Side-chain replacements in a minibinder against a Pantoea DjlA domain protein

The target was the co-chaperone DjlA N-terminal domain-containing protein from Pantoea.

Target sequence: MDHLEITHNQEFAFAAVAAMSLVSFATGPQTENELEEIYIQLHDSRRLIQEIEFSLEALDEVKERLQLNYPDAQEAILSDLGRMELDHEEAVEIVNMALDVVKSNKDVEPEKMDVISGLCKVLNLYSEQFNFIT

Starting binder sequence: SPLDEAPARELARRVLSRGDRRGLFYVILALVIRGFDAEEIAEIIADVLDELGGPEAEFQKRVIERLYERARRNPESREILEEIAEAYRQ

The two are predicted to dock like this:
């Protein structure tokens, strides 16, 4: 799916879904708050809702990969993100979506913030430009 | 009212009873296409989820309630759905 002939909007949708999933599974099972936030993002993002079938399929695929072997899936996802032709605004949106998923829990876990930092690195963003805690 | 909720409730019941989480998004879009507003959509879906019951229905109800609260606070969220619905009508 993610390696075939897909549109730029579908590439963005995969990137957003993968980033949110990476942070949500980083410390074990995904929480209901995190999944709820992912669903909110699927609805509220024009590009994700316009590609809702693709986005939901990508969510299922990424979840399966992360549950099977998180380190291997994380490495592959980050490599894919680093190769994508995402502009600055798109990269910022993706990191903000993932950050919203992390913030959906009452306690922000440092391990999930490490994943956010890794996303910033492969997307050529400075982590300092994001509001991690407020 | 110009919109009949009975067919909308039957559609939601049929789709949501399958337990597929994709169904929630399809019902929302289908009801937008039929012309229901955010409050009506949230009420119809929540009522159906109350009928179905169970942990999955409770989760989906929390999602729809939160989506409604966001739509009430930010009209731009509704605008996105209306644009998508108009594209489906074309």
């Amino acid at each position: 799916m993610d390696h075939l002939e897909i549109t730029h909007n579908q590439e963005f949708a995969f990137a957003a879904v993968a980033a949110m999933s990476l942070v949500s599974f980083a410390t074990g099972p995904q929480t209901e708050n995190e999944l709820e936030e992912i669903y909110i993002q699927l609805h509220d993002s024009r590009r994700l809702i316009q590609e809702i079938e693709f986005s939901l399929e990508a969510l299922d695929e990424v979840k399966e990969r992360l549950q099977l072997n998180y380190p291997d899936a994380q490495e592959a996802i980050l490599s894919d993100l680093g190769r994508m032709e995402l502009d600055h605004e798109e990269a910022v949106e993706i990191v903000n979506m993932a950050l919203d998923v992390v913030k959906s829990n009452k306690d922000v876990e440092p391990e999930k913030m490490d994943v956010i930092s890794g996303l910033c690195k492969v997307l050529n963003l400075y982590s300092e430009q994001f509001n991690f805690i407020t | 009212s110009p919109l009949d909720e009975a067919p909308a409730r039957e559609l939601a019941r049929r789709v949501l009873s399958r337990g597929d989480r994709r169904g929630l998004f399809y019902v929302i879009l289908a009801l937008v296409i039929r012309g229901f507003d955010a409050e009506e959509i949230a009420e119809i879906i929540a009522d159906v989820l109350d009928e179905l019951g169970g942990p999955e229905a409770e989760f989906q109800k929390r999602v729809i309630e939160r989506l409604y609260e966001r739509a009430r606070r930010n009209p731009e969220s509704r605008e996105i759905l209306e644009e998508i619905a108009e594209a489906y009508r074309q």

Every structure and effect described here was computed from a prediction of the interface, not measured.

The first variant carried R22V+F25L+I80K, and its predicted binding fell far below that of the starting binder, the initial reference. In that reference, binder R22 formed a salt bridge with target D60, F25 nestled among target Y39, L42, H43, I52 and L56, and I80 lay against target R46. The variant could not be placed reliably on the target, so its contacts were unknown and no single replacement could be blamed.

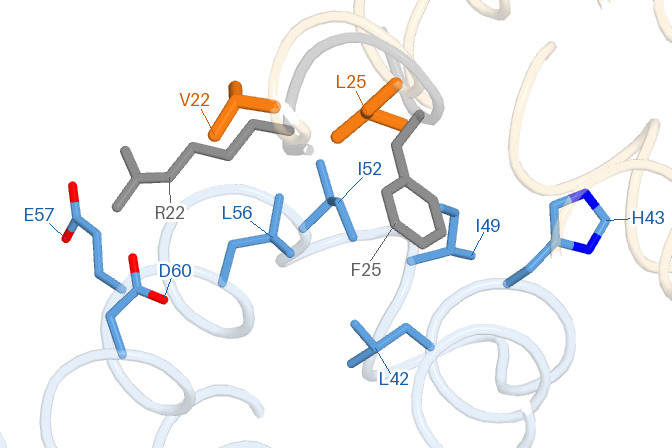
F25L and R22V are laid onto the reference pose near target L42, H43, I52, L56 and D60, with old side chains gray, new ones orange and target residues blue. Dashes in these pictures mark polar contacts in a single prediction; the text follows the consensus of the predictions, so the two can differ.

I84M appeared inconsequential for predicted binding and was not kept. Isoleucine and methionine at this position in binder helix 5 both rested on target I49 and Q50, suggesting that either hydrophobic shape could cover the patch.

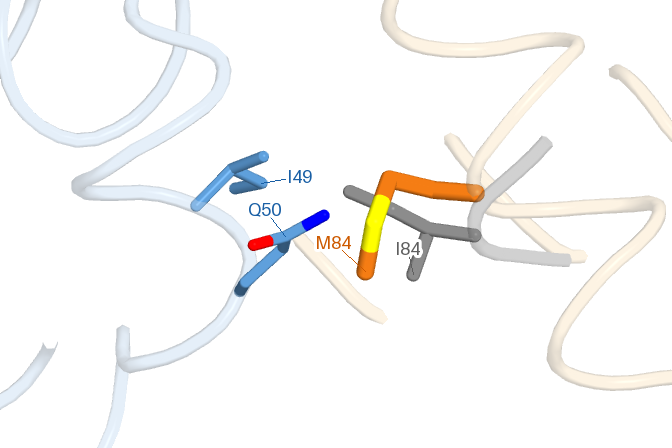
I84M is shown with target I49 and Q50.

With R21M, the binder was predicted to rank above the reference. Both side chains leaned from binder helix 2 onto target Y39, so the gain involved no new partner. An uncharged, flexible methionine may have suited the aromatic ring better than arginine, whose charge is costly to shield from water. This variant became the reference.

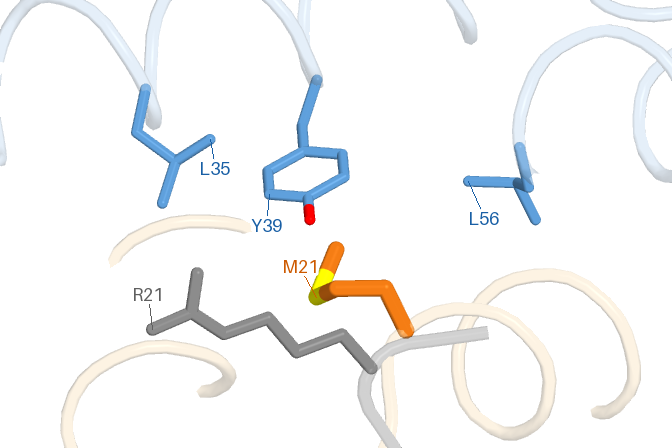
R21M is shown with target L35, Y39 and L56.

Modelled binding after R22E+A38L+L67I was far better than that of the reference. Binder E22 still touched target L56, but traded the salt bridge to target D60 for a nearby like charge, normally a penalty. Binder L38 grazed target H43, where alanine had made no lasting contact, and I67 kept leucine's partners, target I40 and H43. Elsewhere, binder V63 gained contact with target E36, and binder R70 paired with target E37. Helix 4 may have settled more snugly, although the individual effects could not be separated. All three replacements entered the reference.

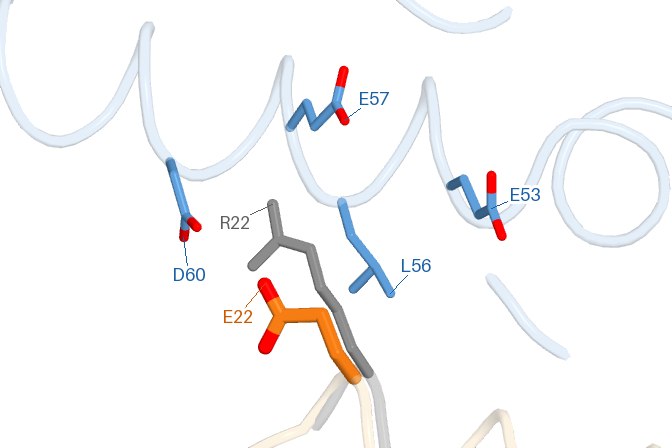
R22E is shown with target E53, L56, E57 and D60.

The next variant carried P2S+E22R+E83R, and predicted binding worsened sharply. Binder position 2 stayed clear of the target, and R22 recovered its salt bridge with target D60. Binder R83, however, put a positive charge beside target R46, where E83 had formed a salt bridge. That reversal was a plausible cause, though it was not tested alone. The reference stayed unchanged.

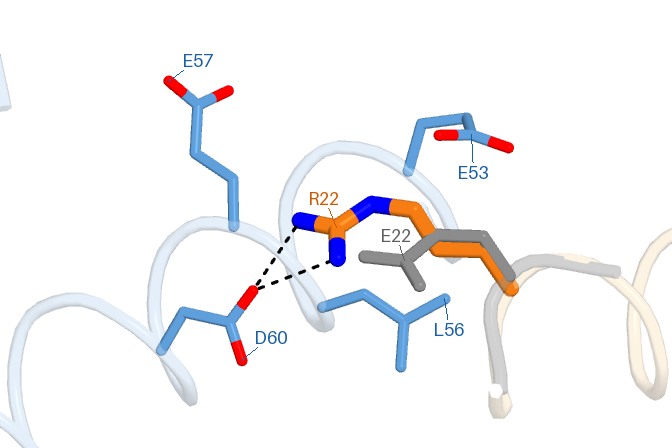
E22R is shown with target E53, L56, E57 and D60.

F59V appeared highly detrimental to computed binding and was dropped. From binder helix 4, phenylalanine had spanned target L35, E36 and Y39, whereas valine only brushed Y39. Being hydrophobic was evidently not enough here, and the reach and broad face of the ring probably mattered.

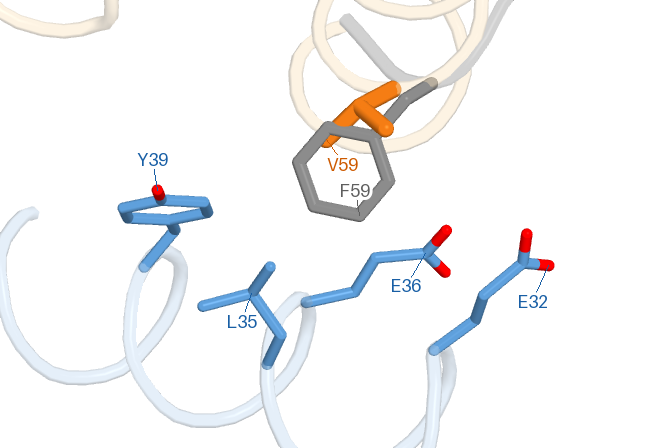
F59V is shown with target E32, L35, E36 and Y39.

With I67Q, the binder ranked far below the reference in predicted binding. Glutamine made a hydrogen bond to target H43 but lost isoleucine's contact with target I40, and binder R62 no longer lay against target E36. A hydrogen bond at an interface largely replaces one to water, so it probably could not repay the lost nonpolar packing. I67 was retained.

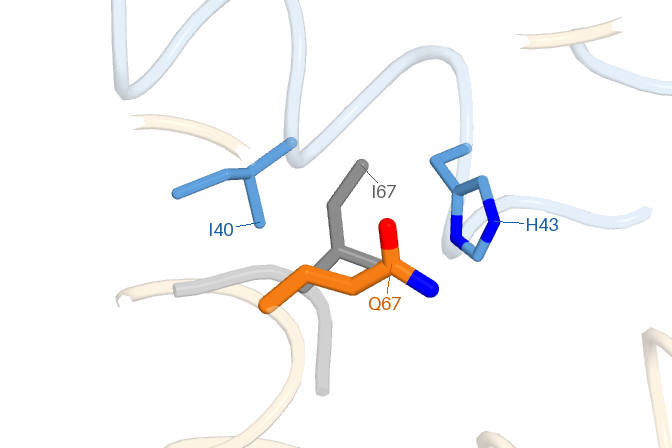
I67Q is shown with target I40 and H43.

Expected binding after M21A was much worse than that of the reference. Alanine still touched target Y39, but a methyl group presumably covered less of the ring than methionine had. The salt bridges from binder R62 to target E36 and from binder R70 to target E37 also disappeared, suggesting that the effect spread to helix 4. M21 stayed.

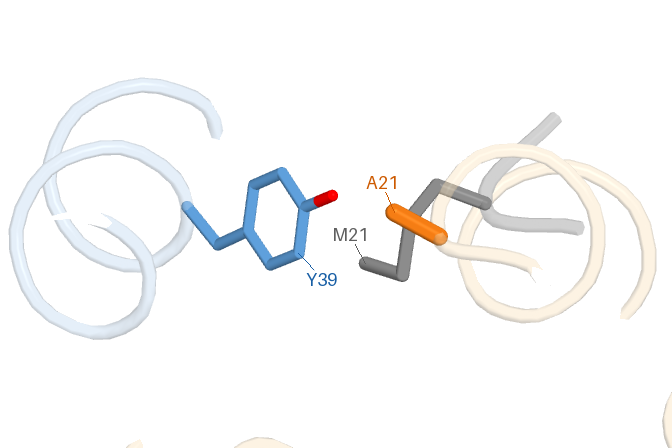
M21A is shown with target Y39.

M21L+E22T+F25Q left the design a far weaker binder in the prediction. Binder L21 reached target L35 as well as Y39, while T22 only skimmed the surface. Binder Q25 formed a hydrogen bond with target H43 and still met I52 and L56, but gave up phenylalanine's contacts with target Y39, L42 and I49. A polar amide in this largely hydrophobic patch was a likely cost, though the other replacements may have contributed. None was kept.

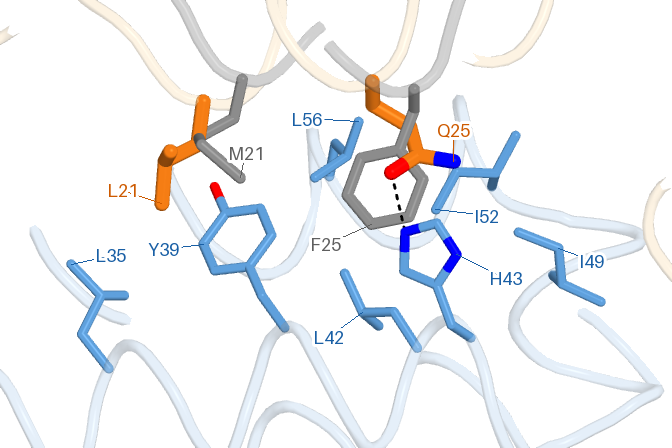
F25Q and M21L are shown with target L35, Y39, L42, H43, I49, I52 and L56.

When the replacement was R70E, predicted binding worsened. Binder R70 had paired with target E37 and rested on target I40. Glutamate held no steady contact, and the binder adopted a different pose. The acidic stretch of the target probably disfavored another negative charge, and the reference kept its arginine.

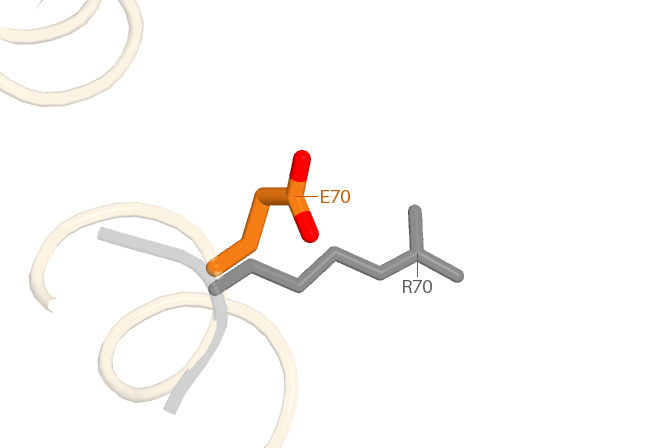
R70E is shown with the old binder laid onto the new pose and no target residue close enough to draw.

I28V+L81P+E83N appeared detrimental to modelled binding. Binder position 28 grazed target H43 before and after, and P81 kept leucine's contact with the same histidine. Neutral N83 lost the salt bridge to target R46 and scarcely reached it. Proline, which lacks a backbone hydrogen-bond donor, may also have strained binder helix 5. These possible causes could not be told apart, and the variant was set aside.

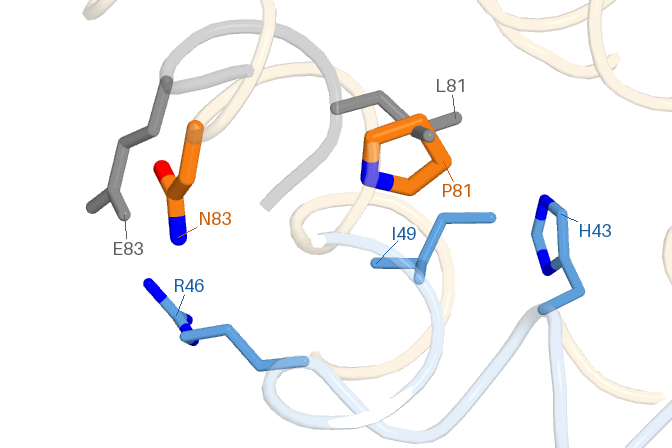
L81P and E83N are shown with target H43, R46 and I49.

With R66H, the binder was predicted to fall far below the reference. Histidine preserved the contact with target I40 but lost both of arginine's salt bridges, to target E36 and E37. Shorter and mostly uncharged at neutral pH, it seemed a poor partner for this acidic pair. R66 was retained.

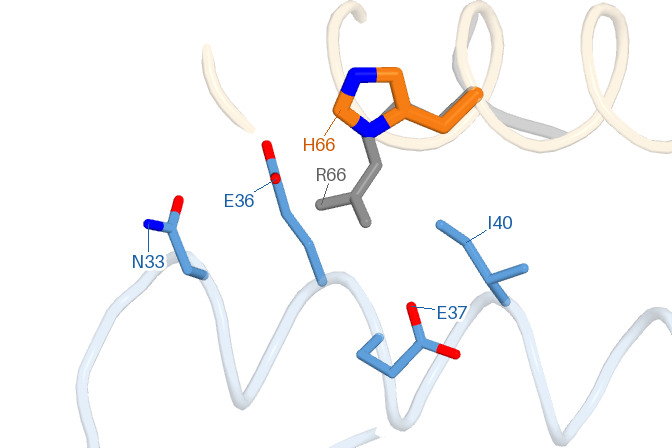
R66H is shown with target N33, E36, E37 and I40.

Computed binding after I67Y was much worse than that of the reference. Tyrosine touched target I40 but no longer H43, and binder F25 lost its hold on target I49, I52 and L56. The bulky ring may have wedged the surfaces apart, a loss that a new salt bridge from binder E79 to target R46 did not offset. Together with I67Q, this pointed to a compact, nonpolar residue at position 67, and isoleucine stayed.

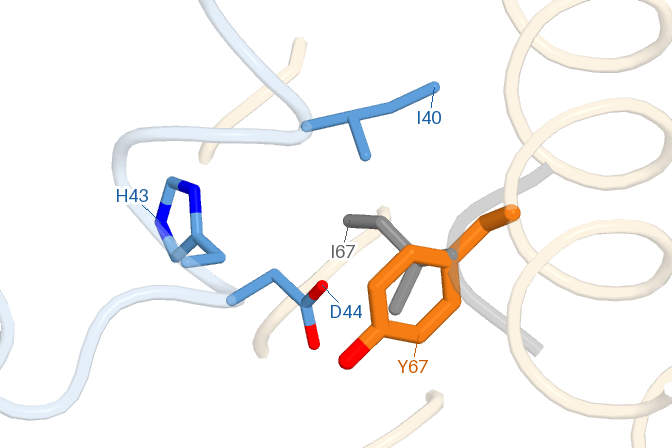
I67Y is shown with target I40, H43 and D44.

V32A left the design a stronger predicted binder. Neither side chain at this position in binder helix 2 made steady contact with the target, so direct contacts did not explain the gain. Binder S77 newly touched target D44, perhaps because the smaller residue let the binder's helices shift. This variant became the reference.

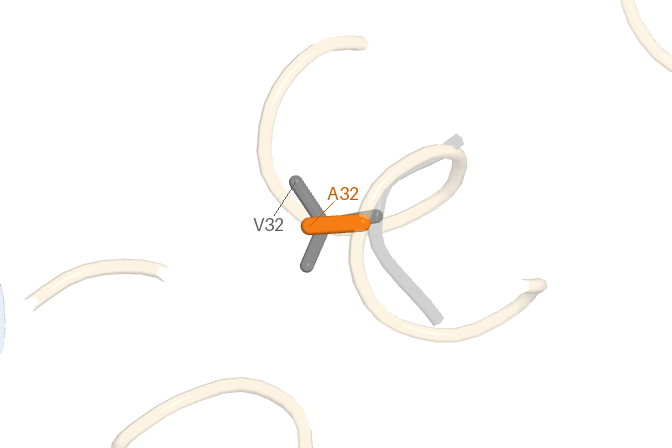
V32A is shown with no target residue close enough to draw.

The next variant carried F25L alone, and predicted binding worsened greatly. Leucine kept contact with target Y39 and L42 but lost H43, I49, I52 and L56. New contacts from neighboring binder residues Y26 and I28 did not compensate. Although hydrophobic, leucine seemed too small to span the patch that the ring had covered, and F25 was retained.

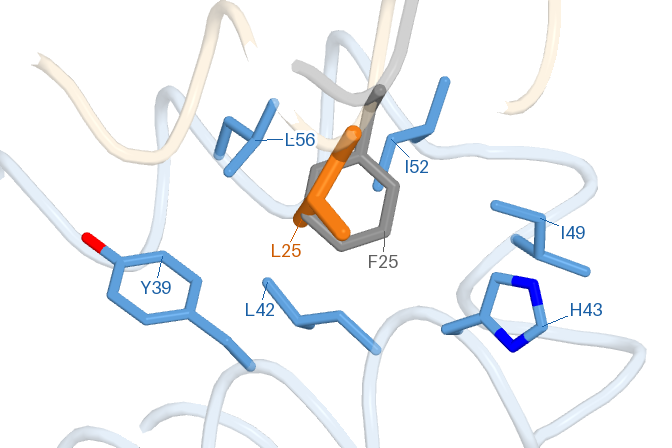
F25L is shown with target Y39, L42, H43, I49, I52 and L56.

F25H+E83R+A85G appeared strongly detrimental to predicted binding. Binder H25 made a hydrogen bond to target H43 but packed only against target I52, and R83 again set a like charge beside target R46. Binder position 85 stayed off the interface, though glycine can loosen a helix. The losses at positions 25 and 83 echoed earlier variants, but their shares were not isolated. None of the three was kept.

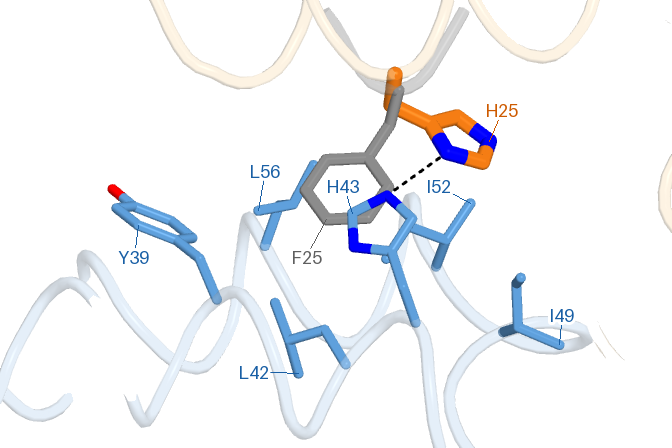
F25H is shown with target Y39, L42, H43, I49, I52 and L56.

The best design overall carried R21M+R22E+V32A+A38L+L67I. It was predicted to bind far better than the starting binder, with a confidently modelled interface.

Final binder sequence: SPLDEAPARELARRVLSRGDMEGLFYVILALAIRGFDLEEIAEIIADVLDELGGPEAEFQKRVIERIYERARRNPESREILEEIAEAYRQ

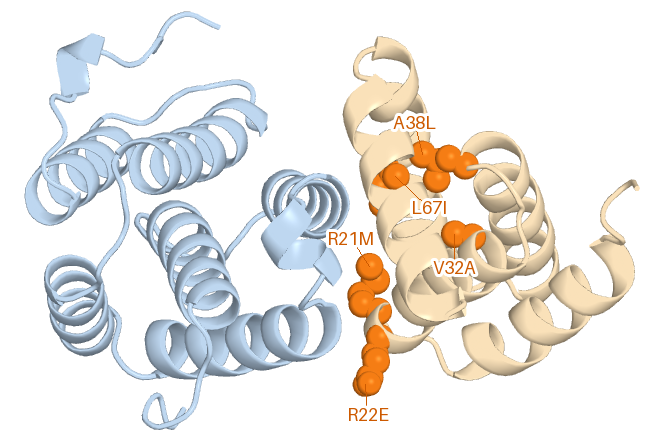
The final complex is shown with the target pale blue, the binder pale orange and the side chains that differ from the start as orange spheres.

Against this target, the predictions favored well-fitted nonpolar side chains flanked by complementary charges. On the binder, that meant phenylalanine at position 25 for the target patch running from Y39 to L56, phenylalanine at 59 over target L35, E36 and Y39, methionine at 21 against target Y39, and a compact aliphatic residue at 67 against target I40 and H43. Binder position 84 accepted either isoleucine or methionine. Binder arginines 62, 66 and 70 matched the acidic target residues E32, E36 and E37, with single replacements supporting the roles of 66 and 70. Binder E83 matched target R46, although it was only ever changed alongside other residues.

The predictions disfavored smaller side chains at binder positions 21, 25 and 59, a polar or bulky one at 67, and loss of the positive charge at 66 or 70. Every variant that exchanged nonpolar packing for a hydrogen bond to target H43 fared much worse. The salt bridge to target D60, by contrast, appeared dispensable, and the preference for alanine at binder position 32 suggested that residues without target contacts could also tune the fit.